Designing a minibinder against a molybdopterin synthase sulfur carrier subunit

The target is the molybdopterin synthase sulfur carrier subunit from Myxococcales.

Target sequence: MTSTTDAPTTDPRDTASGGREVQVLYFAALREQVGRAEEQLTLPAGEVRVAELVRLLEAKHPQLRLDAVRVALNEEFADASAPVAPGDVVALIPPVSGG

Starting binder sequence: EGYLFSDGDYSLILRKIRDNGRVRYSIKITAKGKNREEVKKDFPTNTNNLSEKEFIRLVDKISKRLSPLGKRQLRHLFRIVLSQ

A model of the two together, with the target as the first chain:
Amino acid sequence: MTSTTDAPTTDPRDTASGGREVQVLYFAALREQVGRAEEQLTLPAGEVRVAELVRLLEAKHPQLRLDAVRVALNEEFADASAPVAPGDVVALIPPVSGG
Amino acid sequence: EGYLFSDGDYSLILRKIRDNGRVRYSIKITAKGKNREEVKKDFPTNTNNLSEKEFIRLVDKISKRLSPLGKRQLRHLFRIVLSQ
């Protein structure tokens, strides 16, 4: 009952968006492998980096192979050490083989 | 430096090319079924040595053929390519 004024709306949409979630975007063959183009992913407590995010996605979707996939955070490519924050948009970009 | 995109009947490959200190772009667009002939007619040959402005124009042109979700994803991918 603390501060009901600070959060007057508590419907499921508001509660879900207030958690530790990121939006994951799957491109090209990854869309087919997962079966969807987008997904919300709940981050674990504490500091999360791109490397850990990739491991979480592979654990959630065992069929995914992300070892050659580039990751973009909020429309900019990020390396494995880059921090991931709630509300981020994470794009998984597979490479084009053969140039 | 090449990036795959697909939505419905359309498949795209976007590239940013750095050659001798010069930046150019390419976009390859293919389509399935009845859209195949339309794409061949509407997107001329030699889309593999584009200026940035030409690249943006072609991405905008093909985005009009995509689903709402596809438009959003292509916009996201295209901005990533430009930010390279």
């Amino acid at each position: 009952m603390t501060s009901t004024t600070d959060a007057p709306t508590t419907d499921p949409r508001d509660t879900a968006s207030g958690g530790r979630e990121v939006q994951v975007l799957y491109f090209a063959a990854l869309r087919e492998q997962v079966g969807r183009a987008e997904e919300q992913l709940t981050l674990p407590a504490g500091e999360v980096r791109v490397a850990e995010l990739v491991r979480l996605l592979e654990a959630k979707h065992p069929q995914l192979r992300l070892d050659a996939v580039r990751v973009a955070l909020n429309e900019e490519f990020a390396d494995a050490s880059a921090p991931v924050a709630p509300g981020d948009v994470v794009a998984l970009i597979p490479p084009v083989s053969g140039g | 430096e090449g990036y795959l995109f697909s939505d419905g009947d359309y498949s795209l490959i976007l590239r940013k090319i750095r050659d001798n200190g010069r930046v150019r772009y390419s976009i390859k667009i293919t389509a399935k079924g009845k859209n195949r002939e339309e794409v061949k007619k509407d997107f001329p040959t030699n889309t593999n040595n584009l200026s940035e402005k030409e690249f943006i124009r072609l991405v905008d042109k093909i985005s009009k053929r995509l689903s709402p979700l596809g438009k959003r994803q292509l916009r996201h991918l295209f901005r990533i390519v430009l930010s390279q």

Every structure and binding outcome here is a prediction from a modeled interface, not a measurement.

What does I13E/H76K/S83R do to the starting binder? Predicted binding is greatly improved, and this mutant becomes the current lead. In the binder's third helix, Lys76 gives up His76's contacts with target Phe27, Glu75 and Val89, keeps Leu25, and forms a salt bridge with target Glu38. Arg83 forms another with target Glu75, which serine only grazed. Glu13, in the second strand, touches target Val96 as isoleucine did. The new charge pairs plausibly help, but no swap is tested alone.

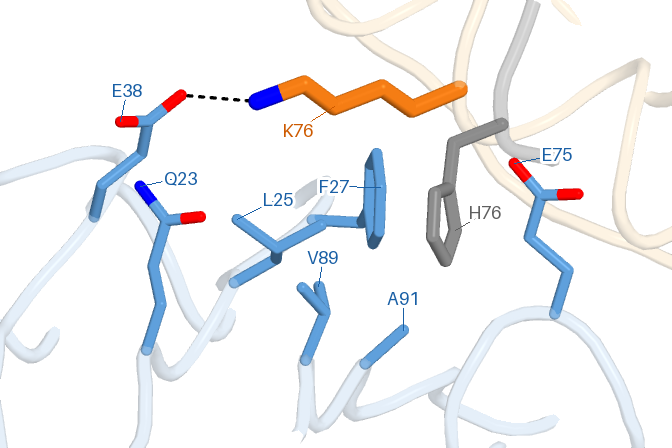
H76K near target Leu25, Phe27, Glu38 and Glu75, with the old side chain in gray, the new one in orange and target residues in blue. Dashes in these pictures mark polar contacts in a single prediction; some don't hold up in repeat predictions, and the text doesn't count them.

How does L4S fare? It is a far poorer predicted binder than the current lead. Leu4, in the binder's first strand, rests against target Pro95 and Val96, and with serine there the complex cannot be modeled reliably. A small polar side chain probably cannot replace that hydrophobic contact.

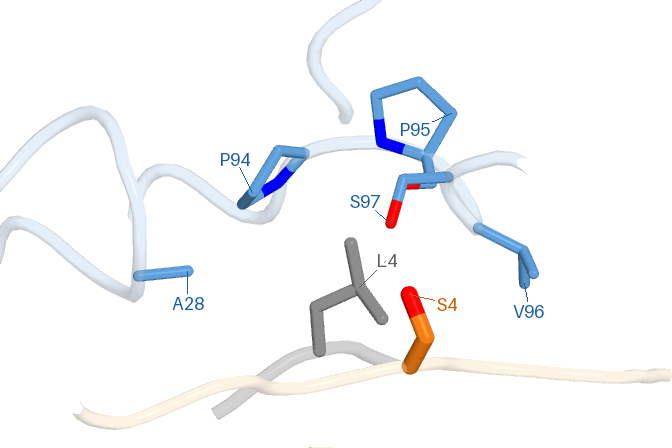
L4S beside target Pro94, Pro95 and Val96.

What happens with S6F/L69Y/Q73M? Predicted affinity is much lower, with no dependable binding arrangement. In the lead, Ser6 sits at the interface's edge, Leu69 contacts target Arg31 and Ala37, and Gln73 hydrogen-bonds to target Arg31 and the Tyr26 backbone. Methionine cannot make those bonds, and the added rings may crowd the site, but these effects cannot be separated.

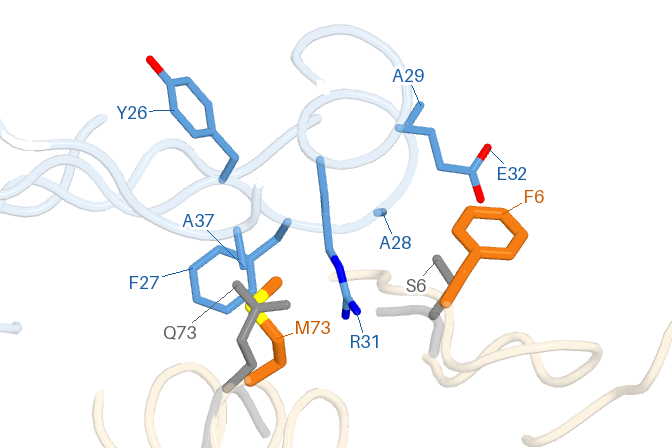
Q73M and S6F, laid onto the earlier design's pose, near target Tyr26, Phe27, Arg31 and Glu32.

And Y3W/S6V/Q84R? This mutant is far inferior by the score, and its placement on the target is uncertain. The lead's Tyr3 lies against target Arg70, Phe77 and Ile93, while its terminal Gln84 touches target Phe77 and hydrogen-bonds to the Glu75 backbone. Tryptophan may be too large for the tyrosine's space, though either other swap could contribute.

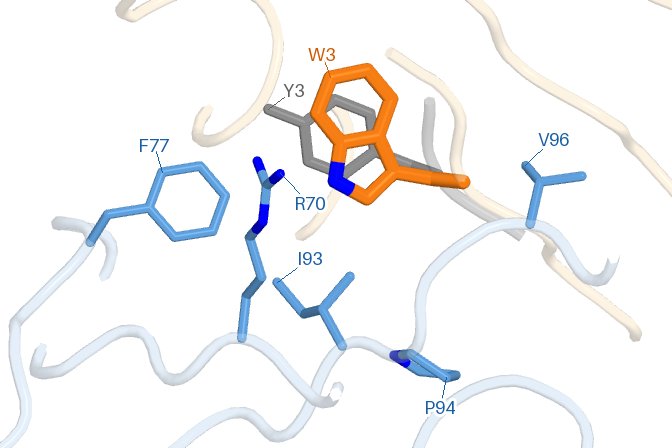
Y3W among target Arg70, Phe77 and Ile93.

Where does R15Y/L69Q/G70W leave the design? Predicted binding is sharply reduced, so the lead stands. Binder Gln69 trades leucine's packing against target Arg31 and Ala37 for a hydrogen bond to Arg31. Tyr15 only brushes target Val96, as arginine did, and position 70 makes no stable target contact before or after. These modest changes do not explain so large a drop.

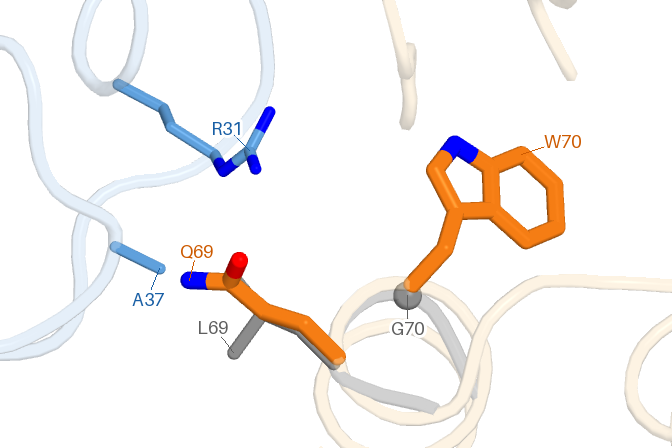
L69Q and G70W near target Arg31 and Ala37.

What about L69E? The swap is predicted to be beneficial and is carried forward. At this third-helix position, glutamate keeps leucine's contacts with target Arg31 and Ala37 and adds a salt bridge to Arg31. Placing a negative charge beside that arginine is the likely source of the gain.

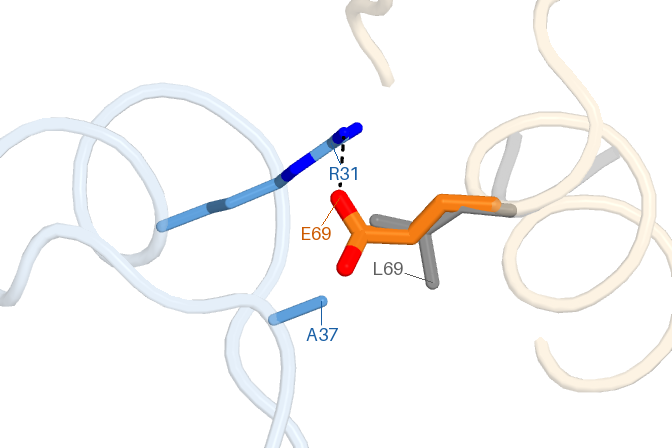
L69E beside target Arg31 and Ala37.

How does E1Q/S6Q/E13T compare? It is a much poorer predicted binder, without a trustworthy model of the complex. In the lead, Glu1 skims target Arg70, the Ser6 backbone hydrogen-bonds to target Arg31, and Glu13 touches target Val96. Removing two negative charges or enlarging residue 6 could matter, but the contacts single out no cause.

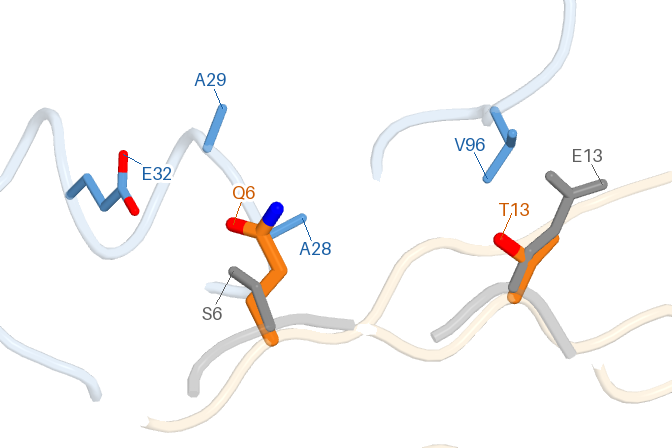
S6Q and E13T near target Ala28, Ala29, Glu32 and Val96.

What comes of E69V/K76Y/I80A? The mutant is superior by the score and becomes the current lead. Binder Tyr76 lies among target Leu25, Phe27, Val89 and Ala91 and hydrogen-bonds to the backbone at Ala72, Asn74, Glu75 and Val89, suggesting a pocket suited to a ring with a polar tip. Ala80 retains target Glu75 and Phe77 but loses Ala72. The binder's first strand also gains backbone hydrogen bonds, Gly2 to target Val96 and Leu4 to target Pro94. Together these gains apparently outweigh the salt bridges lost at binder positions 69 and 76, though no single swap can take the credit.

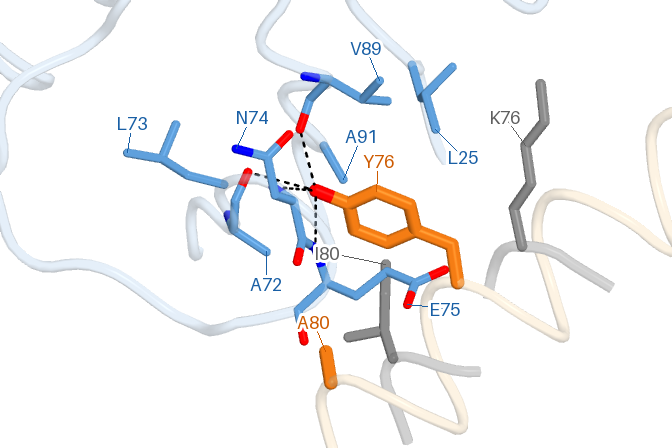
K76Y and I80A with target Leu25, Ala72, Asn74, Glu75, Val89 and Ala91.

What is the effect of E13I/E38V/A80V? Predicted affinity is lower, and the swaps are dropped. Binder residue 13 still touches target Val96, and binder residue 38, in the first helix, has no consistent target contact in either form. Val80 additionally reaches target Ile93, but Tyr3 loses its packing against target Arg70 and Arg83 its hydrogen bond to the target Glu75 backbone. The larger residue may shift its neighbors, although an earlier lead accommodated isoleucine there.

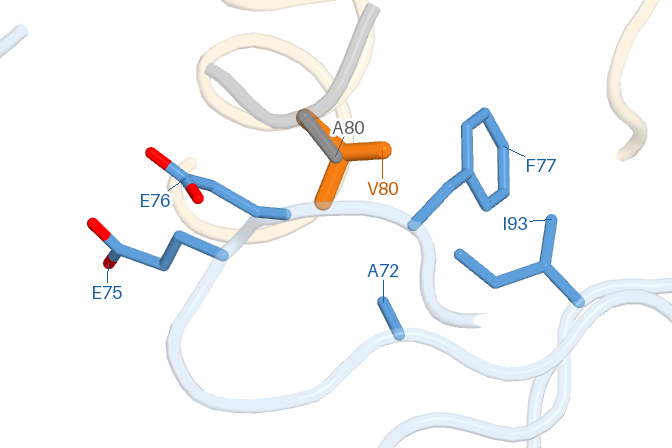
A80V near target Glu75, Phe77 and Ile93.

How does Y3V/V81I/R83Y turn out? It is predicted to be strongly deleterious, leaving the binding mode unresolved. Valine cannot make Tyr3's hydrogen bond to target Arg70 and offers less surface to target Phe77 and Ile93. Tyrosine cannot reproduce Arg83's salt bridge with target Glu75. Either loss seems more consequential than the swap at binder Val81, which only grazes target Phe77.

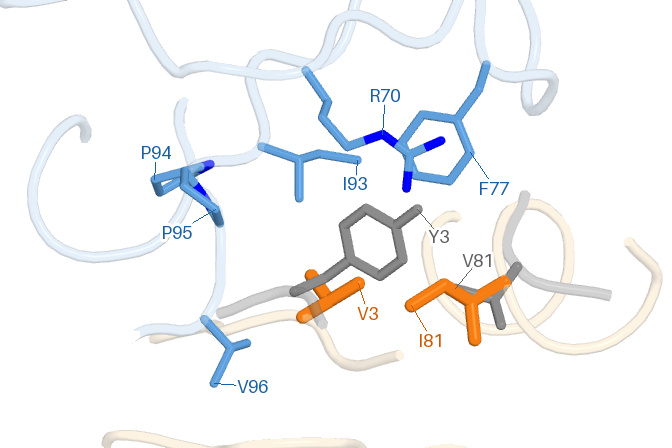
Y3V and V81I near target Arg70, Phe77 and Ile93.

What does E1D/Y76F/A80V do? Predicted binding is greatly reduced. Binder Phe76 touches the same target residues as tyrosine but, lacking the hydroxyl, makes none of its hydrogen bonds to the target backbone. Asp1 loses glutamate's faint contacts, and Val80 keeps alanine's partners. A80V also appeared in E13I/E38V/A80V with a smaller decline, so the missing hydroxyl is the main suspect, though it is not isolated.

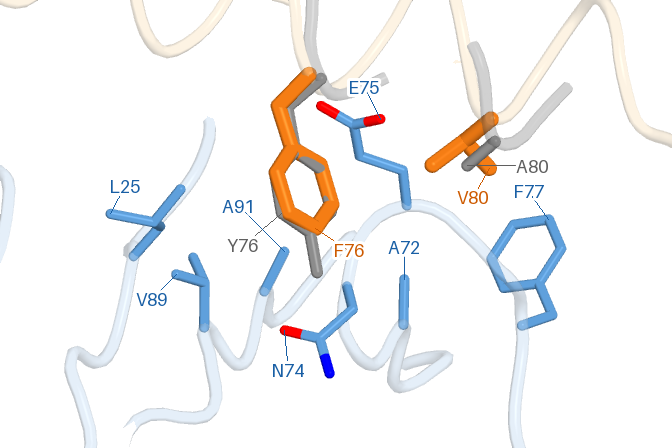
Y76F and A80V with target Ala72, Asn74, Glu75, Phe77 and Val89.

What happens with Q73W? This mutant is far inferior by the score. Binder Gln73 touches target Phe27 and hydrogen-bonds to the backbone of Tyr26 and Ala37. Tryptophan keeps the Tyr26 bond and spreads onto target Leu25 and Glu38, but the Ala37 bond disappears, as does binder Asp7's salt bridge with target Arg31. The extra surface apparently cannot repay those polar losses.

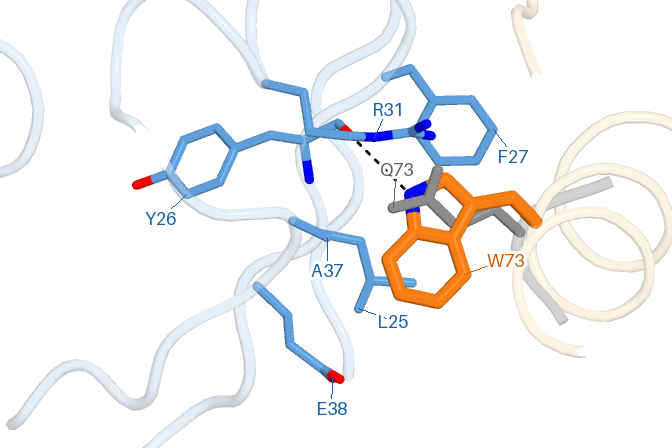
Q73W among target Leu25, Tyr26, Phe27, Arg31, Ala37 and Glu38.

And V81F? It is a poorer predicted binder than the current lead. Near the end of the binder's third helix, valine and phenylalanine alike make only glancing contact with target Phe77, so the contacts leave the decline unexplained.

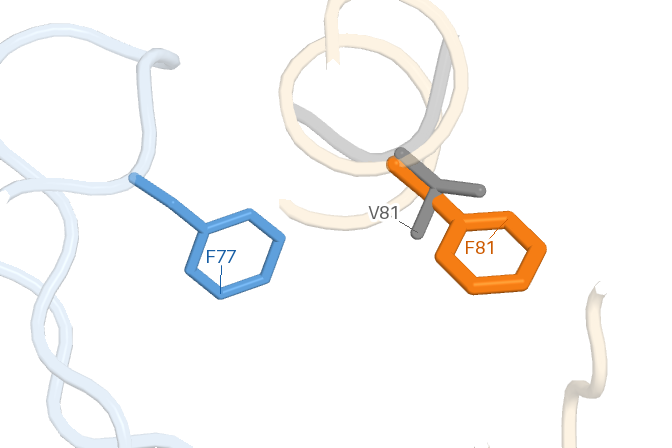
V81F near target Phe77.

How does L4Y/Y76W/L77V fare? Predicted affinity is far lower, and no reliable complex emerges. In the lead, Leu4 lies along target Pro94, Pro95 and Val96, Tyr76 fills its pocket, and Leu77 contacts target Phe27 and Ile93. Tryptophan is bulkier than tyrosine and lacks its hydroxyl, valine shortens the reach at 77, and tyrosine may fit poorly at 4. Any of these could be responsible.

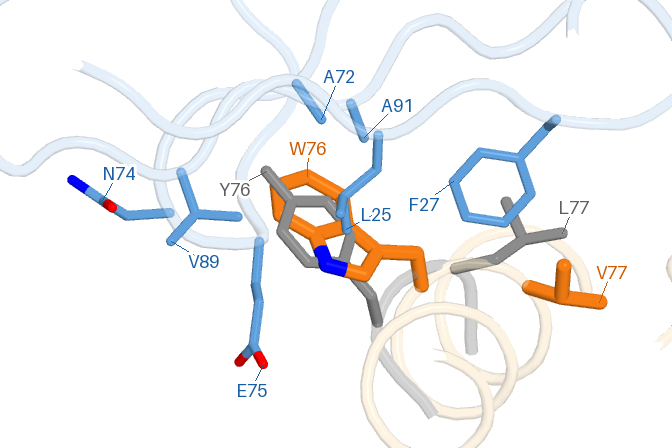
Y76W and L77V with target Leu25, Phe27, Ala72 and Val89.

What is the effect of Q73F? The swap is predicted to be highly deleterious, and the binder's position becomes uncertain. Phenylalanine's ring cannot replace Gln73's hydrogen bonds to the backbone of target Tyr26 and Ala37. Together with Q73W and the mutant containing Q73M, this suggests that the site needs a slender polar side chain.

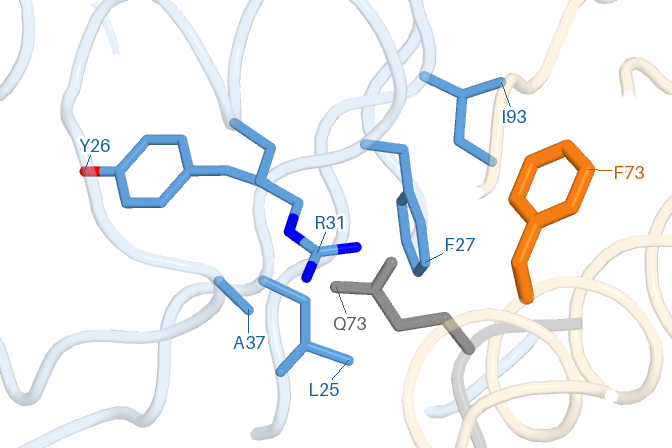
Q73F near target Tyr26, Phe27 and Ala37.

Where does R15Q/R83I/Q84F leave things? Predicted binding is much reduced, and the lead is kept. Binder Ile83 touches target Phe77 but loses arginine's salt bridge with Glu75 and its hydrogen bonds to the Asn74 and Glu75 backbone. Phe84 adds contact with target Arg70, while Gln15 lets go of target Val96. Binder Leu4 also loses its backbone bond to target Pro94. The new hydrophobic contacts seem a poor exchange for these interactions.

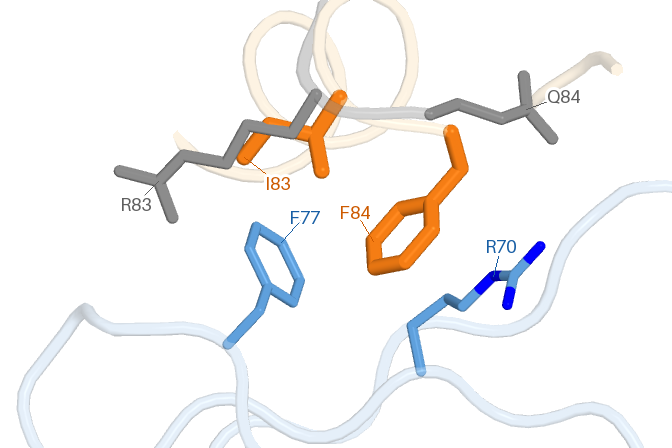
R83I and Q84F near target Arg70 and Phe77, with the old binder laid onto the new pose.

The best design overall is the lead produced by E69V/K76Y/I80A. It differs from the start by I13E/L69V/H76Y/I80A/S83R and is a far better predicted binder, with a confidently modeled interface.

Final binder sequence: EGYLFSDGDYSLELRKIRDNGRVRYSIKITAKGKNREEVKKDFPTNTNNLSEKEFIRLVDKISKRLSPVGKRQLRYLFRAVLRQ

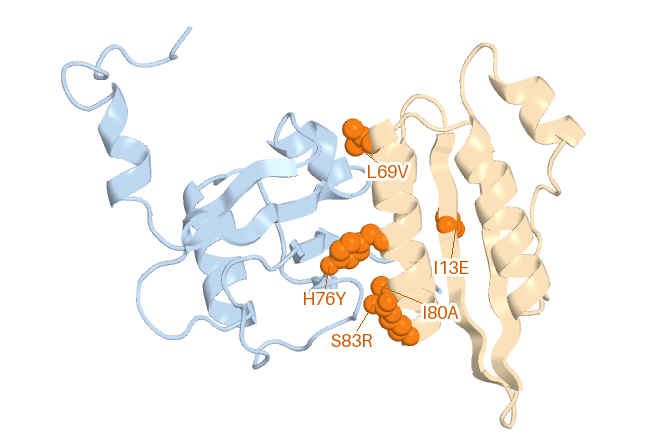
The whole final complex, with the target in pale blue, the binder in pale orange and the side chains that differ from the start as orange spheres.

For this target, the predictions favor an interface carried by the binder's first strand and third helix. In the strand, they favor Tyr3 against target Arg70, Phe77 and Ile93, and hydrophobic Leu4 along target Pro94 to Val96, with backbone hydrogen bonds alongside. In the helix, they favor Gln73 bonding to the target backbone, Tyr76 offering both a ring and a hydroxyl, Leu77 covering target Phe27 and Ile93, and a small alanine at 80. Charges complement the target at the edges: binder Asp7 pairs with target Arg31, Arg72 with target Glu38, and Arg79 and Arg83 with target Glu75. Glutamate at binder position 69 is favored over leucine, but the best design does without it.

The clearest things to avoid, each tested alone, are serine at binder position 4, tryptophan or phenylalanine at 73, and phenylalanine at 81. Less certain, because the swaps came in groups, is the case against replacing Tyr3, Ser6, Tyr76 or Arg83. Overall, the predictions favor keeping well-placed hydrogen bonds over simply adding hydrophobic bulk.